# A nanobody against a DUF6388 family protein

The target was a DUF6388 family protein from Robbsia, possibly just one domain of it. The binding site was mostly helical, with some loop residues, and mixed hydrophobic with charged side chains. All structures and binding outcomes here came from computation, and none was measured.

Target: MSPEQLAEATRRFLEKNPKIANRIDMAAISDARQHDVSEDETRRFHIERAIGQQARMFNLDPYRYLLRLGVDDPAERERLSDAYDREAAQELGMTLEEYRKPTAAH

Starting nanobody (VHH): QVQLQESGGGLVQAGGSLRLSCAASEHTYWLPIVGWFRQAPGKEREFVAAINIVRDKTYYADSVKGRFTISRDNAKRTQYLQMSSLKPEDTAVYYCAALFFFLGENSPELEFYWGQGTQVTVSS

Structure prediction before any mutation:
Amino acid sequence: MSPEQLAEATRRFLEKNPKIANRIDMAAISDARQHDVSEDETRRFHIERAIGQQARMFNLDPYRYLLRLGVDDPAERERLSDAYDREAAQELGMTLEEYRKPTAAH
Amino acid sequence: QVQLQESGGGLVQAGGSLRLSCAASEHTYWLPIVGWFRQAPGKEREFVAAINIVRDKTYYADSVKGRFTISRDNAKRTQYLQMSSLKPEDTAVYYCAALFFFLGENSPELEFYWGQGTQVTVSS
């Protein structure tokens, strides 16, 4: 997913969830002072946490949730989702086919 | 940020069983895959078992299929590796692993977080 797509997905997430966005703003200010870190870094952390919580509510991993928000073209969403699965399979040392097989008896 | 703590390793006779546990220090909404790797002396670290906590799907290396079972208690943020019919070849340091999905500077990226490891020794 491109930087532009990610920025749009994040913007849409905050726009659709104004109470969450307000809590993120308030928490970013408070945590930056308490932990002596930048407001921007703390804000990113809270945004990422909130996206993860929402994705879990829809039974999606955060990447698929962001794809739904930031990529309007269904074919492009599928292509990016497929590329993500290939990377995950590579990190586990297996083929994409093995990664995608349904769970079955051993 | 996220810390992984293993427990349950030890010495066991061939044919025996052990249960490894790994707990995460906080909720891991961005960690879609958690699991176990192992490293024997003089060998490269190898995949053992994993679970995709979003899809509820399990994965096993061929060498452990039918003998090891991975499970997850999401409320406790804990994954378990039940090891049965242990062989001397299973002797290794077992690492809890989590495949962390994070927002990189330009795009989301995958990265492993590792526990400190727990020794499993299977005697003849």

Numbering runs sequentially along each chain, not by an antibody scheme. Mutations always refer to the binder, and each step was compared with the current lead, the best design up to then.

## CDR3 and its neighbouring loops

Step 1 made F101→L and E109→R in CDR3, and the result outperformed the starting design in silico by a wide margin. F101 had rested against target P62, Y63 and Y84, whereas leucine kept only Y63. E109 had no lasting contact, and arginine merely grazed target E87. Less crowding and a charge complementary to E87 may both have helped. Both mutations were carried forward.

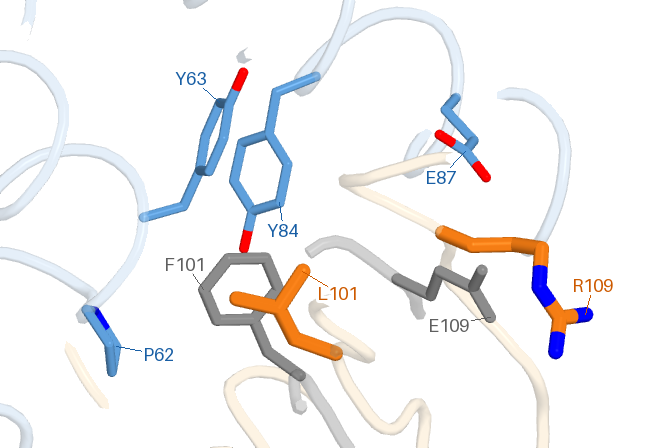
F101→L and E109→R with target P62, Y63, Y84 and E87, showing old side chains in gray, new ones in orange and target residues in blue. Dashes in these pictures mark polar contacts in a single prediction; the discussion ignores those that don't recur across predictions.

Step 2 combined P32→I in CDR1 with K57→D in CDR2, for a large predicted gain. Proline had only brushed target Y84, while isoleucine settled against target P62, and binder Y29 and L31 gained backbone hydrogen bonds to target R56. Aspartate gave up lysine's hydrogen bonds to the backbone of target Y99 and K101, and touched P102 instead. A better-seated CDR1 was one plausible cause. This design became the current lead.

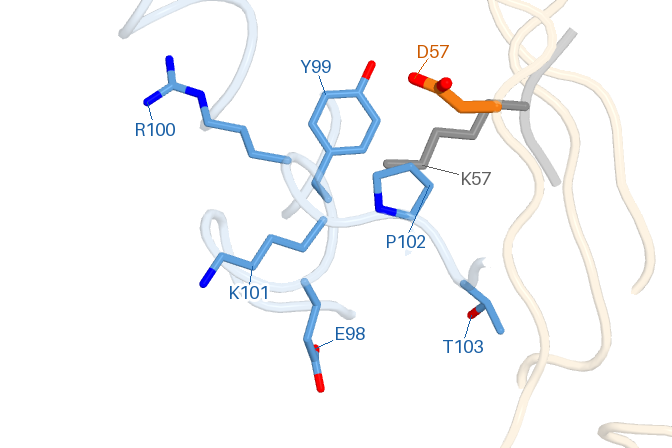
K57→D beside the target segment from E98 to T103.

## The surface around target P62 and Y99

Step 3, Y59→T in CDR2 with L103→F in CDR3, ranked far worse. Y59 had lain against target M94, Y99 and P102 and hydrogen-bonded to the Y99 backbone, but the short threonine reached only M94. Phenylalanine added target I51 and L66 to leucine's contact with E48. The lost tyrosine contacts may have outweighed that addition, and neither mutation was kept.

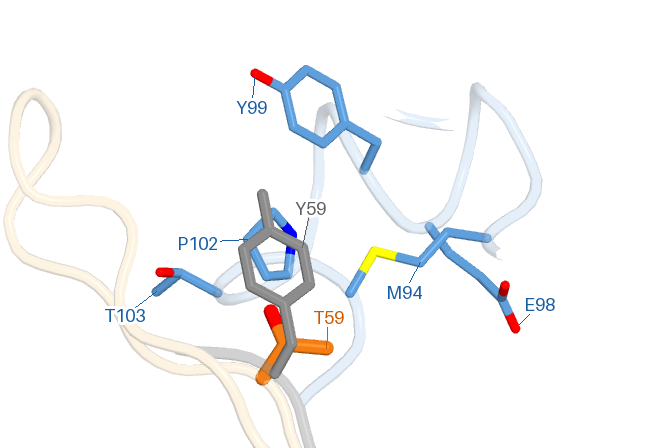
Y59→T with target M94, E98, Y99, P102 and T103.

In step 4, I32→D and the CDR2 mutation T58→S were predicted to be deleterious. Aspartate left target P62 and hydrogen-bonded to Y84, but sat near the negative charge of target D61, probably a poor trade for hydrophobic contact. Serine kept the backbone pairing with target T103 while losing threonine's side-chain bond to it. The current lead stood.

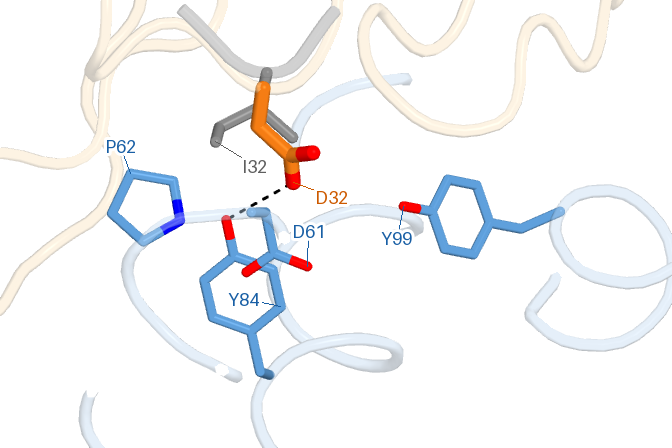
I32→D among target D61, P62, Y84 and Y99.

Step 5 introduced I32→L and Y59→L, which were expected to reduce affinity sharply. L32 contacted target Y84 instead of P62, and binder Y29 came away from target R49, G52 and Q53. L59 retained only target M94 and, lacking a polar group, lost the hydrogen bond. Hydrophobicity alone seemed insufficient at one or both positions, and the pair was dropped.

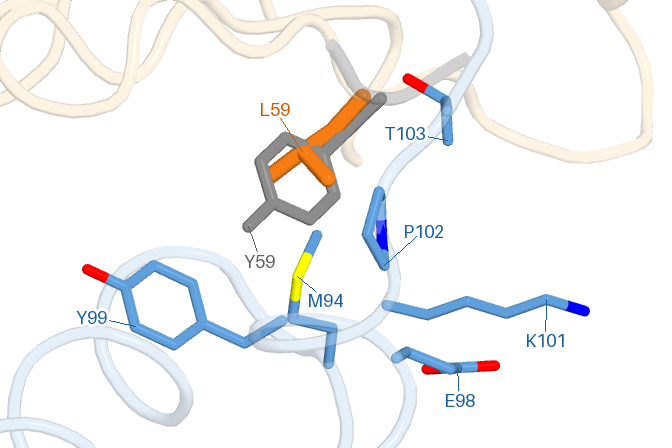
Y59→L with target M94, E98, Y99, K101, P102 and T103.

## The helix around target Y84 and the flanking contacts

With L110→Q and F112→Y in CDR3, step 6 underperformed badly in silico. Glutamine hydrogen-bonded to target E87 and the Y84 backbone but lost leucine's contact with A88. At 112, the ring moved from target L92 to E91. Polar groups are costly to strip of water, so the new bonds may not have repaid the lost hydrophobic contact. Neither mutation was retained.

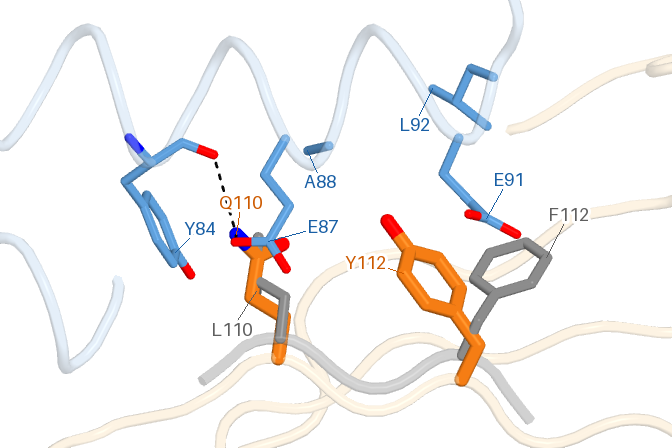
L110→Q and F112→Y along target Y84, E87, A88, E91 and L92.

Step 7 paired Y59→H with S107→I in CDR3 and was predicted to be neutral. Histidine lost target P102 but preserved the contacts with M94 and Y99, including the hydrogen bond to the Y99 backbone. This suggested that another polar aromatic ring could replace tyrosine. Isoleucine lay against target P3, which serine had only skimmed. The current lead was unchanged.

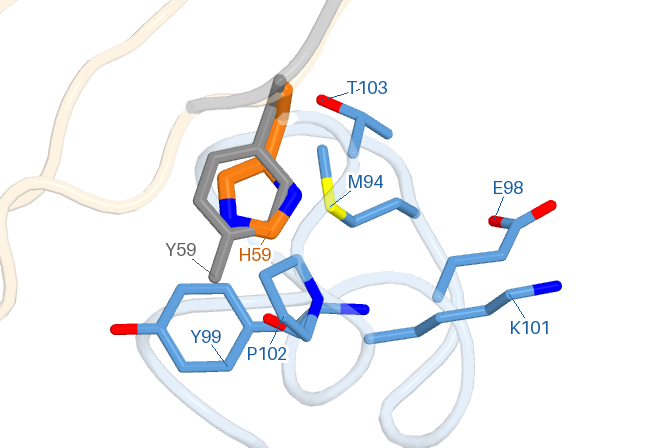
Y59→H with target M94, E98, Y99, K101, P102 and T103.

Step 8 made N52→R and R55→D in CDR2, and it ranked better. Asparagine had scarcely reached target Y99, whereas the longer arginine lay against it and hydrogen-bonded to its backbone. R55 had been close to target R64, and aspartate removed that like-charge pairing without forming a stable contact. Either change could have accounted for the gain, which came despite the loss of CDR1's backbone bonds to target R56. Both entered the current lead.

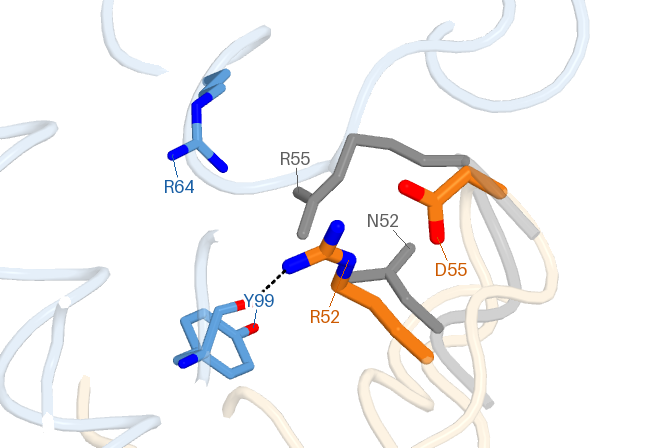
N52→R and R55→D with target R64 and Y99.

## CDR1, CDR2 and the target's N-terminal edge

In step 9, Y29→G in CDR1 and S107→G left the ranking about the same. Y29 had covered target R49, G52, Q53 and R56, while glycine offered only a backbone hydrogen bond to E48. G107 lost serine's bond to the backbone of target M1. Both side chains thus appeared dispensable, though the mutations were not adopted.

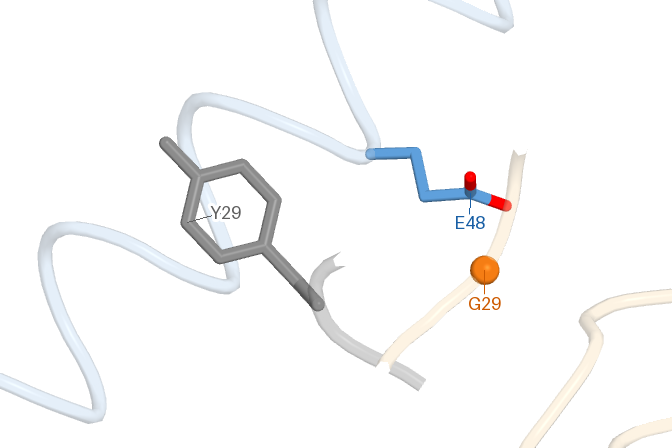
Y29→G near target E48, with the old binder overlaid on the new pose.

Step 10, I32→R with Y59→R, gave a large predicted loss. R32 traded target P62 for a salt bridge with D85 and hydrogen bonds to Y84 and Y99, but came near the positive R64. R59 bonded to the backbone of target E98, Y99 and K101 without tyrosine's packing against M94 and Y99. Polar bonds apparently could not replace close nonpolar fit, and the design was set aside.

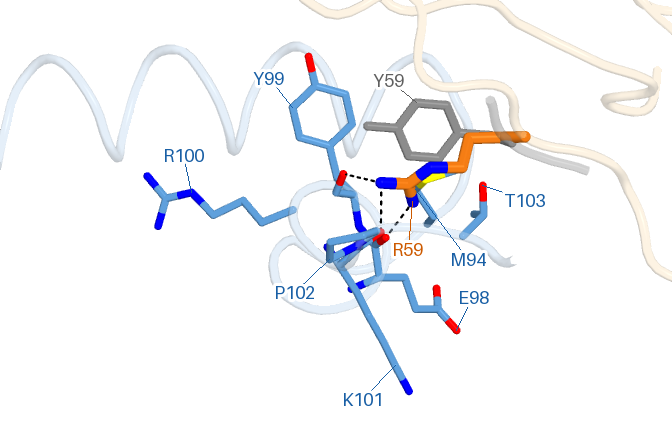
Y59→R with target M94 and the segment from E98 to T103.

The CDR3 mutations of step 11, L103→T and N106→G, were predicted to be neutral. Threonine replaced leucine's contacts with target L6 and E48 by a hydrogen bond to E48, perhaps an even exchange. Position 106 only grazed target P3 and L6, before and after. The current lead stayed in place.

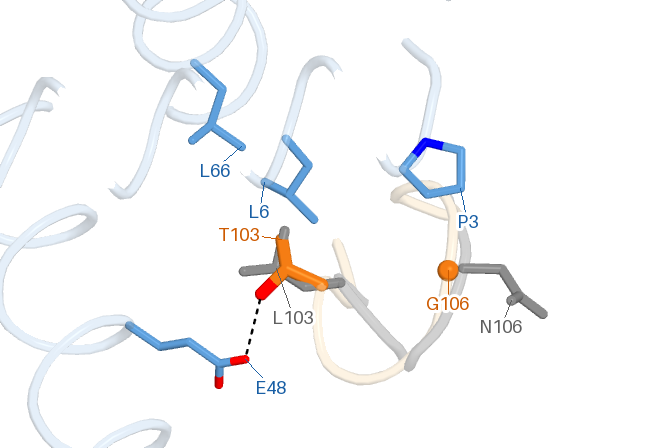
L103→T and N106→G near target P3, L6, E48 and L66.

Step 12 brought Y59→A and S107→L and ranked much worse. Alanine lost the hydrogen bond and hardly reached target M94, and binder R52 no longer lay against target Y99. Leucine lost serine's bond to target M1. Since position 107 had tolerated other changes, the missing ring at 59 was the likelier cause. Both mutations were discarded.

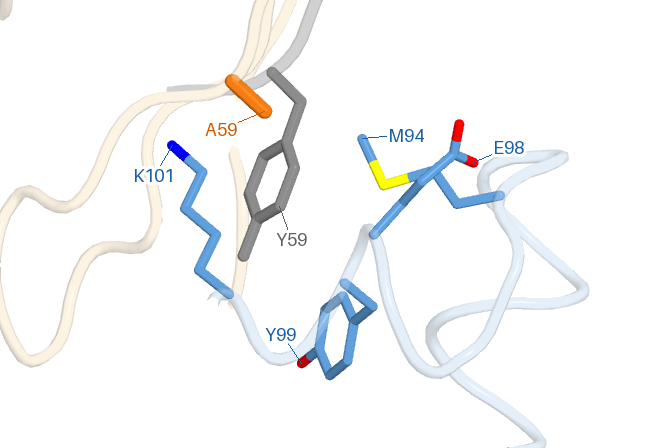
Y59→A with target M94, E98, Y99 and K101.

In step 13, I53→W and D57→L in CDR2 were expected to reduce affinity greatly. Tryptophan, like isoleucine, made only glancing contact with target R56. Leucine touched target P102, where aspartate by then had no lasting partner, but binder R52 lost its bond to the target Y99 backbone. The added bulk may have disturbed CDR2, though the contacts explained little. Neither was carried forward.

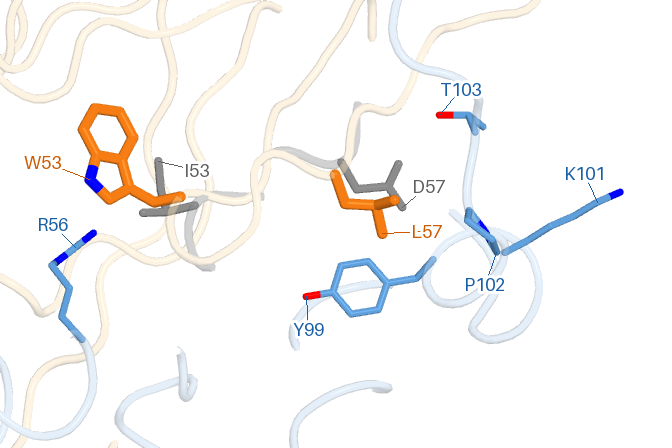
D57→L and I53→W with target R56, Y99, K101, P102 and T103.

Step 14 combined Y29→Q with G104→P in CDR3 and underperformed in silico. Glutamine kept none of tyrosine's contacts, and position 104 had no stable partner before or after. Binder S107 also lost its bond to target M1. Because glycine had been tolerated at 29, proline's restriction of the CDR3 backbone was a possible cause. The current lead remained.

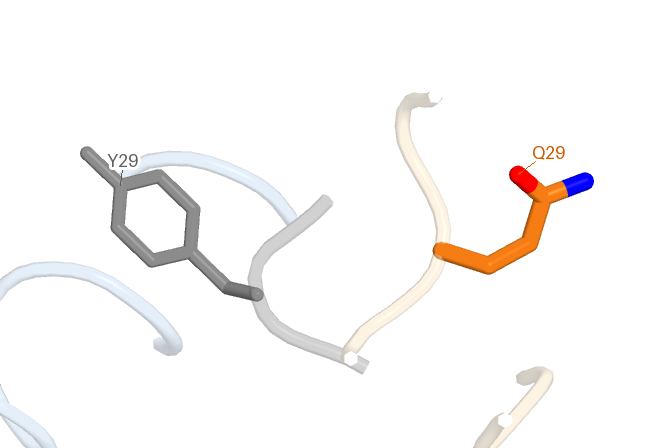
Y29→Q, with the old binder overlaid on the new pose and no target residue near enough to draw.

## Side-chain shape from target L6 to Y99

Y59→L and L103→G, in step 15, were predicted to be strongly deleterious. This time L59 touched both target M94 and Y99, but it again lacked the hydrogen bond. Glycine nearly abandoned target L6 and E48, although neighbouring binder G104 gained a backbone bond to E48. Either loss could have mattered, and the pair was rejected.

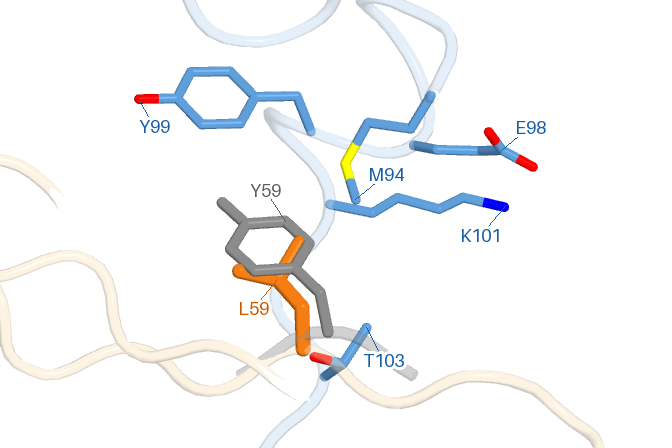
Y59→L with target M94, E98, Y99, K101 and T103.

Step 16 made I32→L and L110→F, with a large predicted loss. L32 kept target P62 and added Y84, while F110 kept target Y84 and E87 but lost A88. These modest contact changes did not explain so large an effect, though side-chain shape may have mattered. Neither mutation was kept.

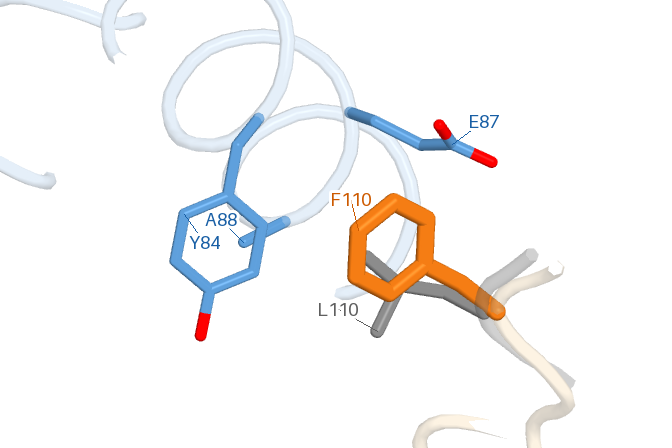
L110→F against target Y84, E87 and A88.

Step 17, L101→F with L103→F, ranked worse. Each ring kept its leucine's contacts and added target L66, but binder I32 shifted from target P62 to Y84 and S107 lost its bond to target M1. The rings may have crowded their neighbours, and both leucines stayed.

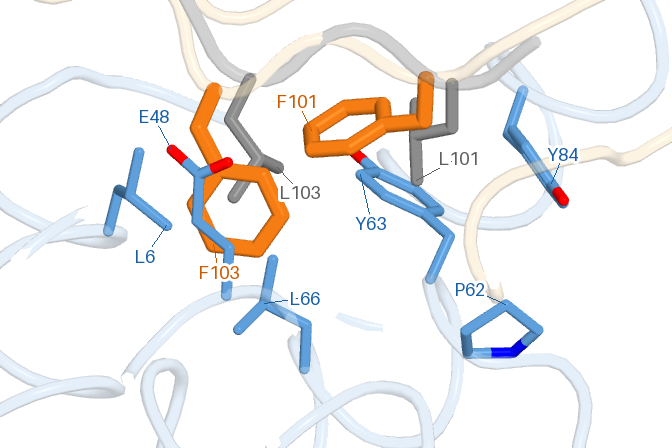
L103→F and L101→F among target L6, E48, P62, Y63, L66 and Y84.

## The whole interface

The best design came from step 8 and carried P32→I, N52→R, R55→D, K57→D, F101→L and E109→R. It ranked far better than the start, with a confidently predicted interface.

Best design: QVQLQESGGGLVQAGGSLRLSCAASEHTYWLIIVGWFRQAPGKEREFVAAIRIVDDDTYYADSVKGRFTISRDNAKRTQYLQMSSLKPEDTAVYYCAALFLFLGENSPRLEFYWGQGTQVTVSS

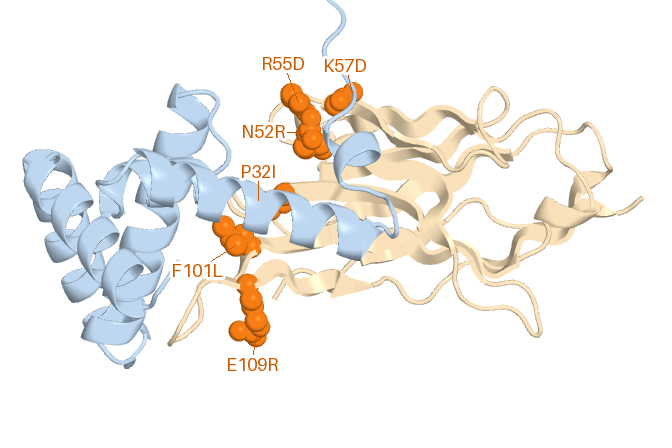
The final complex, with the target pale blue, the binder pale orange and side chains that differ from the start as orange spheres.

Mutations always came in pairs, so preferences at single positions remained inferences. Most consistently, the predictions favored a polar aromatic ring at binder position 59, tyrosine or histidine, able both to cover target M94 and Y99 and to bond to the Y99 backbone. They also favored arginine at 52 beside that same target tyrosine, together with aspartate at 55.

Among the binder's hydrophobic residues, they favored isoleucine at 32 against target P62, leucine at 101 against Y63, and leucine at 110 across Y84, E87 and A88. Binder W30, never varied, sat among target E48, I51, G52, P62 and L66, while I33, F37 and F47 met target L92. Binder positions 29, 106 and 107 appeared more forgiving, and 103 accepted leucine or threonine.

The predictions argued against like charges near target D61 or R64, extra bulk in CDR2 or at binder positions 101, 103 and 110, and giving up well-fitted hydrophobic contacts simply to add hydrogen bonds.